# A nanobody against the RING domain of a plant E3 ligase

A tryptophan on a target helix is the landmark of this site, lying beside cysteine-rich loops that carry an isoleucine and a leucine. The target is a RING-type E3 ubiquitin transferase from Pentapetalae, possibly one domain of it, and the binder is a nanobody. All structures here are computed, and each verdict rests on a predicted interface score, with no affinity measured.

Target sequence: MQQGASDADLNILPKYRFQASKDEEKANIAAGTMVPIETSSGYMANDQILSSEDAECCICLCPYEDGTELHALPCNHHFHSTCIVKWLKMNATCPLCKYNILKGNDQV

Starting nanobody: DVQLQASGGGSVQAGGSLRLSCVASQNISNFVALGWYRQVPGSQRERVALINVFGIDYAGSVEGRFTISRDNAKNSIYLQMNNLKPEDSAVYYCRAQSRDSYWGQGTQVTVSS

Structure prediction before any mutation:
């Protein structure tokens, strides 16, 4: 049974801004970094470095561009904010692993 | 593990048409996204067409000329390419995305002027 997330449910998700790598040090830095955006819902998270293979939204199959807003889900999968918001409003589970953000599907 | 087999490439004169096929080893309705990419030697793979739950999207360079479609019963994804141009020459790859990304082996398209 499919259930979508409300705007309130979505507001608590961590937001990031993608910083594309312009550094010529390619050996250890791939596509860029997810840099946390401070939100009303959020404690500041750490930067996350993304390889070229990982710096892509699995919903639209497009690489992340410099300055683009991303969301990460509690399962640690990430997407363009615009893509994942539309997805979660239809189905509140992670597209990749089915983690349900409404229930957490946790027993803690 | 998912296997994707791409076919349908070949040589054609400019203005011609080709239809690419990609057959999956499992049910394609389970994927988050399905797409076609192309690559010329020395360049990055370029997404040309996408199907997901929100619809279909095309690269601007192929819009109006290429059509992506799917046949769930045959576990197949297609790319109809019309009015082909020499710049469409590339190896074309199909892609299926779930938790992991799966790619076809590629099929060569060559368009001569």
């Amino acid at each position: 049974m499919q259930q979508g997330a409300s705007d309130a449910d979505l507001n608590i998700l961590p937001k990031y801004r993608f910083q594309a790598s312009k550094d010529e040090e390619k050996a250890n830095i791939a596509a860029g970094t997810m840099v946390p955006i401070e939100t009303s819902s959020g404690y500041m998270a750490n930067d996350q470095i993304l390889s070229s293979e990982d710096a892509e939204c699995c919903i639209c199959l497009c690489p992340y561009e410099d300055g683009t807003e991303l969301h990460a889900l509690p399962c640690n999968h990430h997407f363009h904010s615009t893509c994942i918001v539309k997805w979660l409003k239809m189905n509140a589970t992670c597209p990749l692993c089915k983690y349900n953000i409404l229930k957490g599907n946790d027993q803690v | 593990d998912v296997q994707l087999q791409a076919s349908g490439g070949g040589s054609v004169q400019a203005g011609g048409s080709l239809r690419l096929s990609c057959v999956a080893s499992q049910n394609i309705s389970n994927f988050v996204a399905l797409g076609w990419y192309r690559q010329v030697p020395g360049s990055q793979r370029e997404r040309v067409a996408l199907i997901n739950v929100f619809g279909i999207d095309y690269a601007g360079s192929v819009e109006g000329r290429f059509t992506i479609s799917r046949d769930n019963a045959k576990n197949s994804i297609y790319l109809q390419m019309n009015n082909l141009k020499p710049e469409d020459s590339a190896v074309y790859y199909c892609r299926a995305q779930s938790r992991d990304s799966y790619w076809g082996q590629g099929t060569q398209v060559t368009v001569s002027s």

Residues are numbered sequentially along each chain, not by an antibody scheme. Every swap is in the nanobody, and each mutant is built on and compared with the template, the best design up to that point.

At the outset, nanobody V32, V53 and F54 meet target W87, while A33, L50, R95 and Q97 gather around target L61. Nanobody Y37, R47 and N52 form hydrogen bonds to the backbone of target L61, C60 and I59, respectively.

## The helix face and the CDR3 contacts

The first mutant is V53->A/R99->H. In CDR2, V53 rests on target W87, and in CDR3, R99 lies against target C97. The pair is predicted to be helpful and becomes the template. A53 still reaches W87, H99 grazes target H77 and L96, and framework R47 loses its side contact with target L61. Shorter side chains may fit more easily, but neither swap can be credited alone.

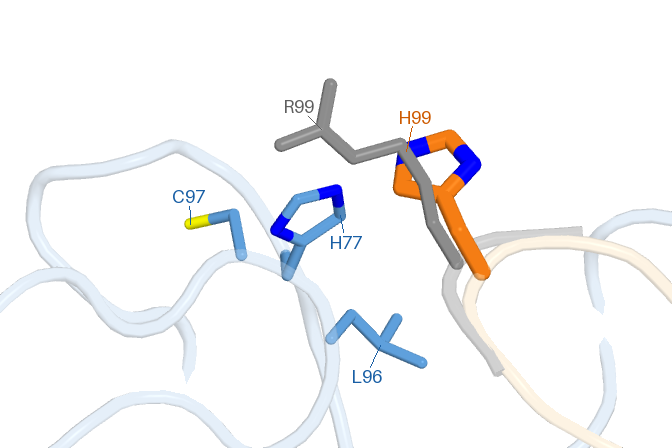
R99->H near target H77, L96 and C97, with the old side chain gray, the new one orange and target residues blue, as in all close-ups. In every panel, a dashed line is a polar contact in that particular model; the description keeps to bonds found in a majority of the models.

R95->K alters the CDR3 arginine that forms a salt bridge with target E56 and leans on L61. Predicted affinity decreases. Lysine keeps the salt bridge but leaves L61, and framework Y37 loses its hydrogen bond to that residue's backbone. Charge alone seems insufficient: arginine's broad, flat guanidinium group probably also helps seat the leucine.

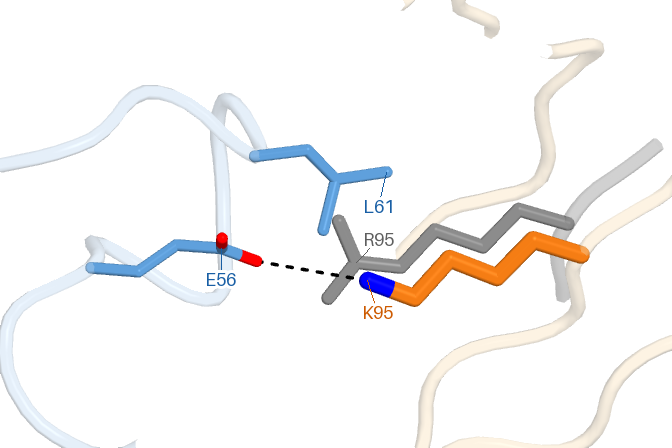
R95->K beside target E56 and L61.

F54->L changes the CDR2 residue that covers target I59, K86, W87 and M90. This mutant is superior by the score and is carried forward. Leucine touches the same residues, so the contacts do not explain the gain. It may simply follow the helix surface better than a rigid ring does, while remaining hydrophobic.

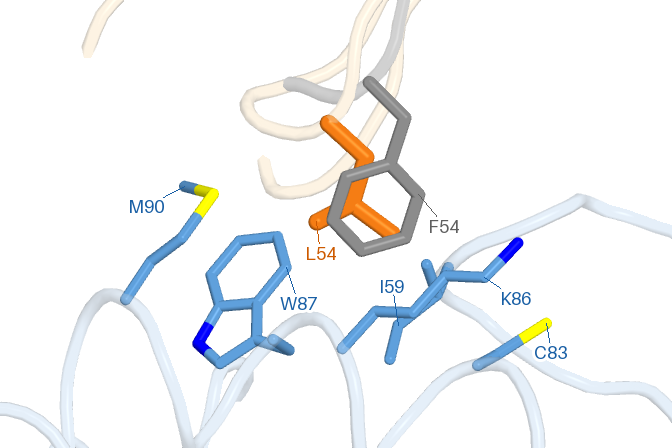
F54->L among target I59, C83, K86, W87 and M90.

L54->V/R95->S/S98->N alters that leucine, the arginine paired with target E56, and a CDR3 serine that skims target C58 and L96. Predicted affinity decreases sharply, and the mutant cannot be placed reliably on the target. Serine cannot supply the salt bridge and valine has less reach toward the helix, so either could contribute.

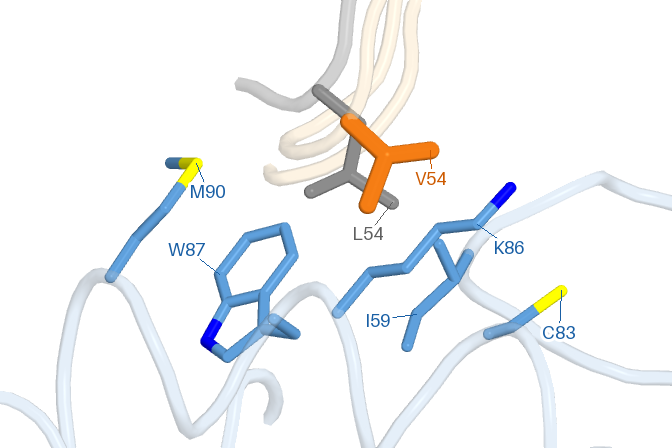
L54->V, laid onto the template's pose, near target I59, K86, W87 and M90.

R95->W puts an indole in place of the arginine that contacts target E56 and L61. The swap is predicted to be very harmful, leaving no dependable model of the complex. Together with the lysine result, this suggests that the position needs both positive charge and arginine's shape, and that bulk replaces neither.

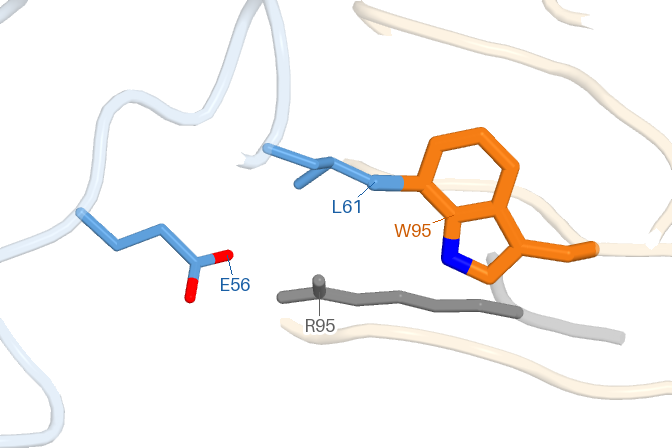
R95->W beside target E56 and L61.

## CDR1 and the cysteine-rich loops

In V32->M/Q97->D, the CDR1 valine sits among target I59, W87, P95 and L96, and the CDR3 glutamine lies against C58 and L61. The mutant is far inferior by the score, and its docking is uncertain. Methionine may overfill the hydrophobic hollow, or aspartate may be repelled by nearby target E56.

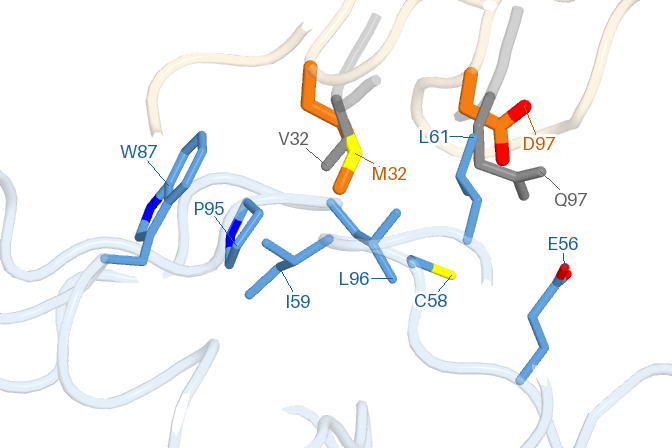
V32->M/Q97->D with target E56, C58, I59, L61, W87, P95 and L96.

V32->K/L50->F/R95->H changes the same valine, the CDR2 leucine lying over target C60 and L61, and the partner of target E56. It is predicted to bind much more weakly, with no trustworthy arrangement of the chains. Lysine brings charge into hydrophobic surroundings, phenylalanine adds bulk, and histidine is short and mostly neutral. Any of these could be responsible.

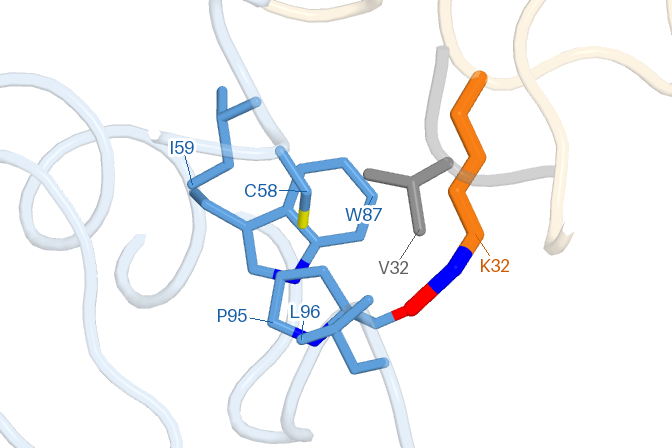
V32->K near target C58, I59, W87, P95 and L96.

A33->I/N52->D/A53->D replaces the alanine against target L61, the asparagine bonded to the backbone of I59, and the alanine on W87. The combination is predicted to be strongly deleterious and yields no credible complex. Aspartate lacks asparagine's side-chain hydrogen-bond donor and is a poor neighbor for a tryptophan face, while isoleucine may crowd the loop.

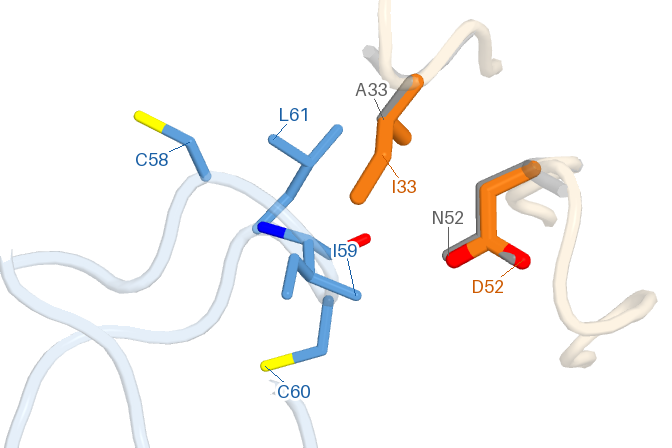
A33->I/N52->D, laid onto the template's pose, along target C58, I59, C60 and L61.

A33->K/S98->H enlarges two small residues, one touching target L61 and the other at the fringe of C58 and L96. Predicted affinity decreases steeply, and the binding mode is unresolved. A long, charged side chain plausibly has no room at position 33, though the histidine may share the blame.

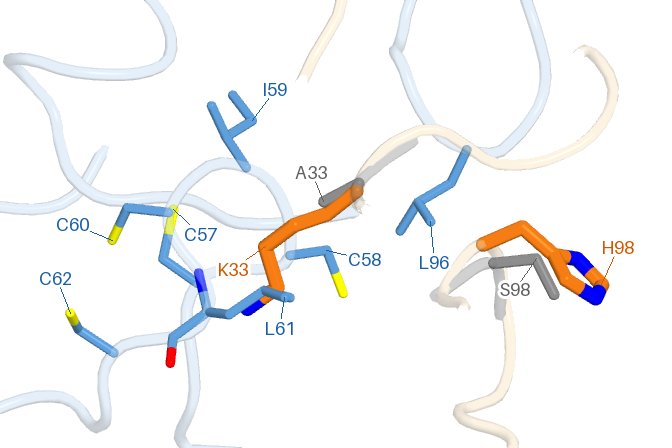
A33->K/S98->H, laid onto the template's pose, near target C58, I59, L61 and L96.

V32->A/L50->Q/R95->H acts on the valine next to target I59 and W87, the leucine over C60 and L61, and the arginine at E56. The mutant is far inferior by the score, with no settled position on the target. It probably gives up hydrophobic contact and the salt bridge together, so it cannot show what shrinking V32 alone would cost.

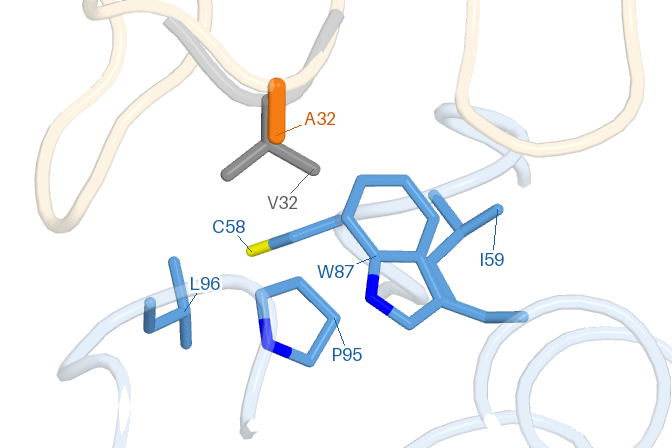
V32->A, laid onto the template's pose, near target I59, W87, P95 and L96.

## Around the tryptophan and along the rim

V32->Y/L54->D/H99->W replaces two residues that contact target W87, along with the histidine, which in this template rests on target L96. These swaps are predicted to be very harmful, and no reliable docking emerges. The large rings may clash, and aspartate would put a charge on a largely nonpolar patch, which target K86 may not offset.

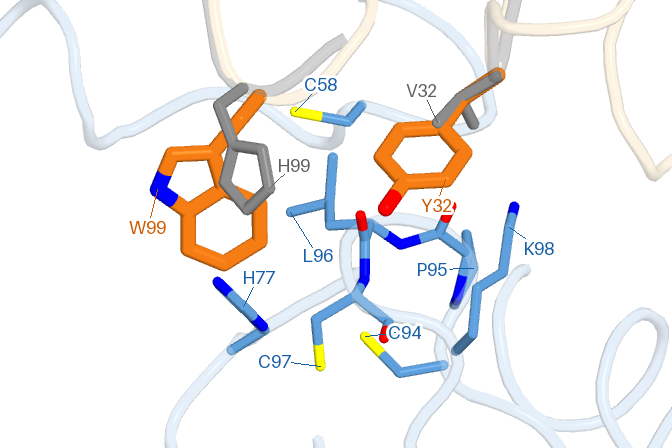
V32->Y/H99->W, laid onto the template's pose, near target H77, P95, L96 and C97.

N30->D/S98->A/H99->R involves a CDR1 asparagine with no lasting target contact, the serine skimming target C58 and L96, and the histidine on L96. The set is predicted to be neutral, and the template is retained. D30 stays clear of the target, A98 brushes L96, and R99 takes over the L96 contact. These rim positions appear tolerant, unless opposing effects cancel.

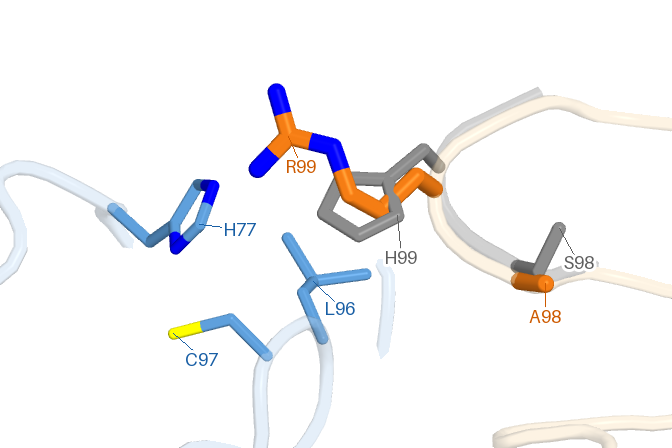
S98->A/H99->R near target H77, L96 and C97.

L54->G/Q97->A trims the leucine spanning target I59, K86, W87 and M90 and the glutamine against C58 and L61. The mutant is predicted to bind far more weakly. G54 makes only glancing contact with W87 and M90, and A97 hardly reaches L61. Lost packing is the likely cause, although its division between the two sites is unknown.

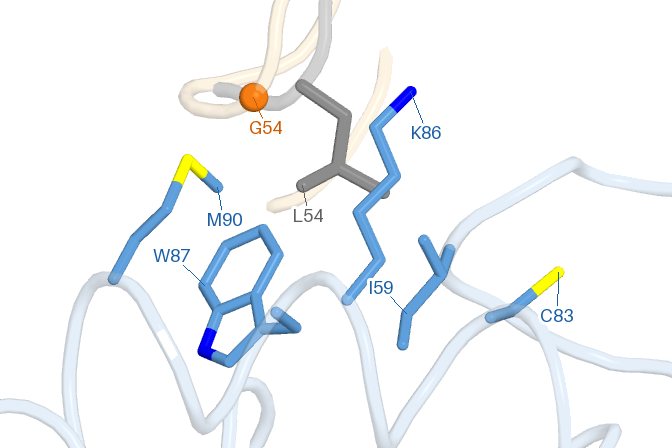
L54->G opposite target I59, C83, K86, W87 and M90.

## The backbone of the isoleucine and leucine loop

In A33->S/I56->T/S101->A, the alanine touches target L61, whereas I56 in CDR2 and S101 in CDR3 make no persistent target contact. The mutant is predicted to be beneficial and becomes the template. S33 keeps the L61 contact and adds hydrogen bonds to the backbone of target C58 and I59, while T56 and A101 remain off the interface. A small hydroxyl satisfying backbone groups is the likeliest explanation, though the serine is not tested alone.

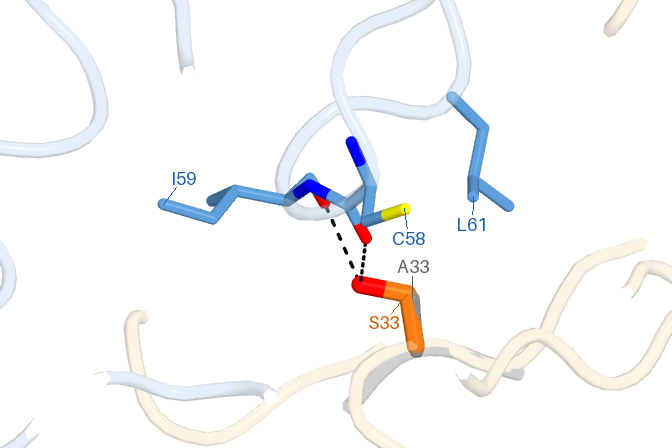
A33->S beside target C58, I59 and L61.

L50->P replaces the leucine lying over target C60 and L61. Predicted affinity decreases. Proline touches both residues too, and nanobody L54 even regains a contact with target I59 that the current template lacks, so the contacts do not account for the loss. Proline may strain the strand leading into CDR2 or cover the loop less fully.

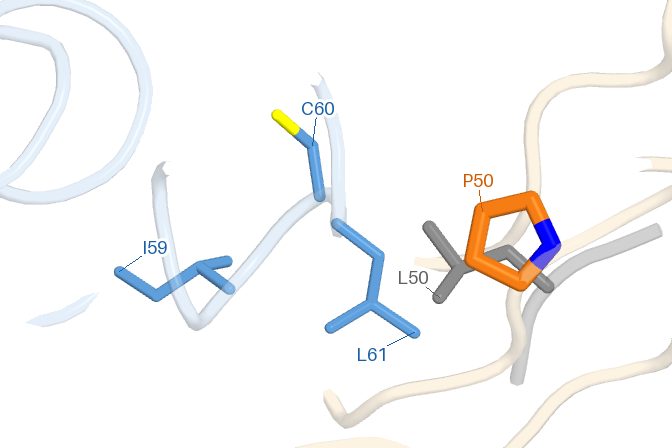
L50->P near target I59, C60 and L61.

S33->D alters the serine that bonds to the backbone of target C58 and I59 and touches L61. The swap is predicted to be strongly deleterious. Aspartate presses against I59 and L61 but forms neither hydrogen bond. Nanobody V32 also loses target I59, and both Y37 and R95 lose their hold on target L61. A carboxylate cannot donate to backbone carbonyls, and burying its charge probably displaces the neighbors.

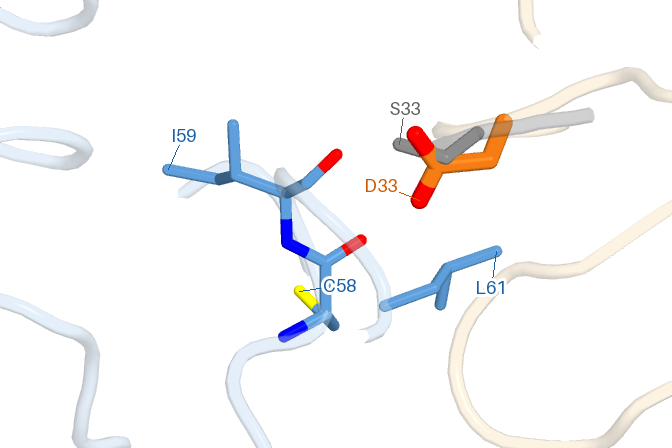
S33->D beside target C58, I59 and L61.

S33->Y/G35->N changes the same hydrogen-bonding serine and a CDR1 glycine that has no stable target contact. The mutant is far inferior by the score, and the complex cannot be modelled with confidence. Tyrosine's hydroxyl sits on a ring that is probably too large for this space, and asparagine may add to the crowding.

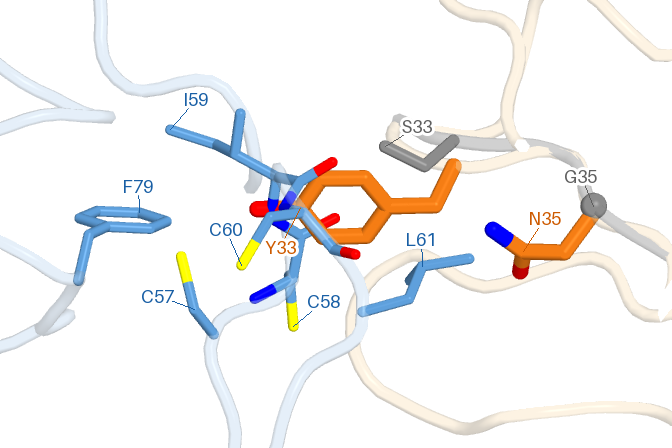
S33->Y/G35->N, laid onto the template's pose, near target C58, I59, C60, L61 and F79.

## The assembled interface

The best design overall carries A33->S/V53->A/F54->L/I56->T/R99->H/S101->A. It is far superior to the starting nanobody by the score, although its predicted interface is only moderately confident. In this model, A53 also reaches target M90, L54 covers K86, W87 and M90, and H99 forms a hydrogen bond to target H77 while resting on it and on L96.

Final nanobody: DVQLQASGGGSVQAGGSLRLSCVASQNISNFVSLGWYRQVPGSQRERVALINALGTDYAGSVEGRFTISRDNAKNSIYLQMNNLKPEDSAVYYCRAQSHDAYWGQGTQVTVSS

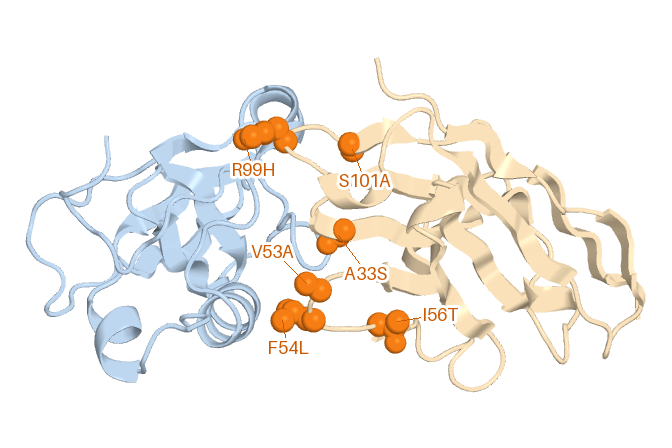
The whole final complex, with the target pale blue, the nanobody pale orange and side chains that differ from the start as orange spheres.

On the hydrophobic surface around target W87, the predictions favor compact aliphatic side chains: valine at nanobody position 32, alanine at 53 and leucine at 54, where it is preferred to phenylalanine. Along the target loop from C58 to L61, they favor backbone hydrogen bonds from nanobody S33, Y37, R47 and N52, with L50 and Q97 closing around the target's leucine. Position 95 does best with arginine, which engages target E56 and L61 at once, whereas the rim at 99 appears to accept histidine or arginine.

The predictions argue most directly against lysine or tryptophan at 95, proline at 50 and aspartate at 33. From combined swaps alone, they also caution against bulk or charge at 32 and 33, acidic residues at 52 to 54 or 97, and stripping away the side chains at 54 and 97.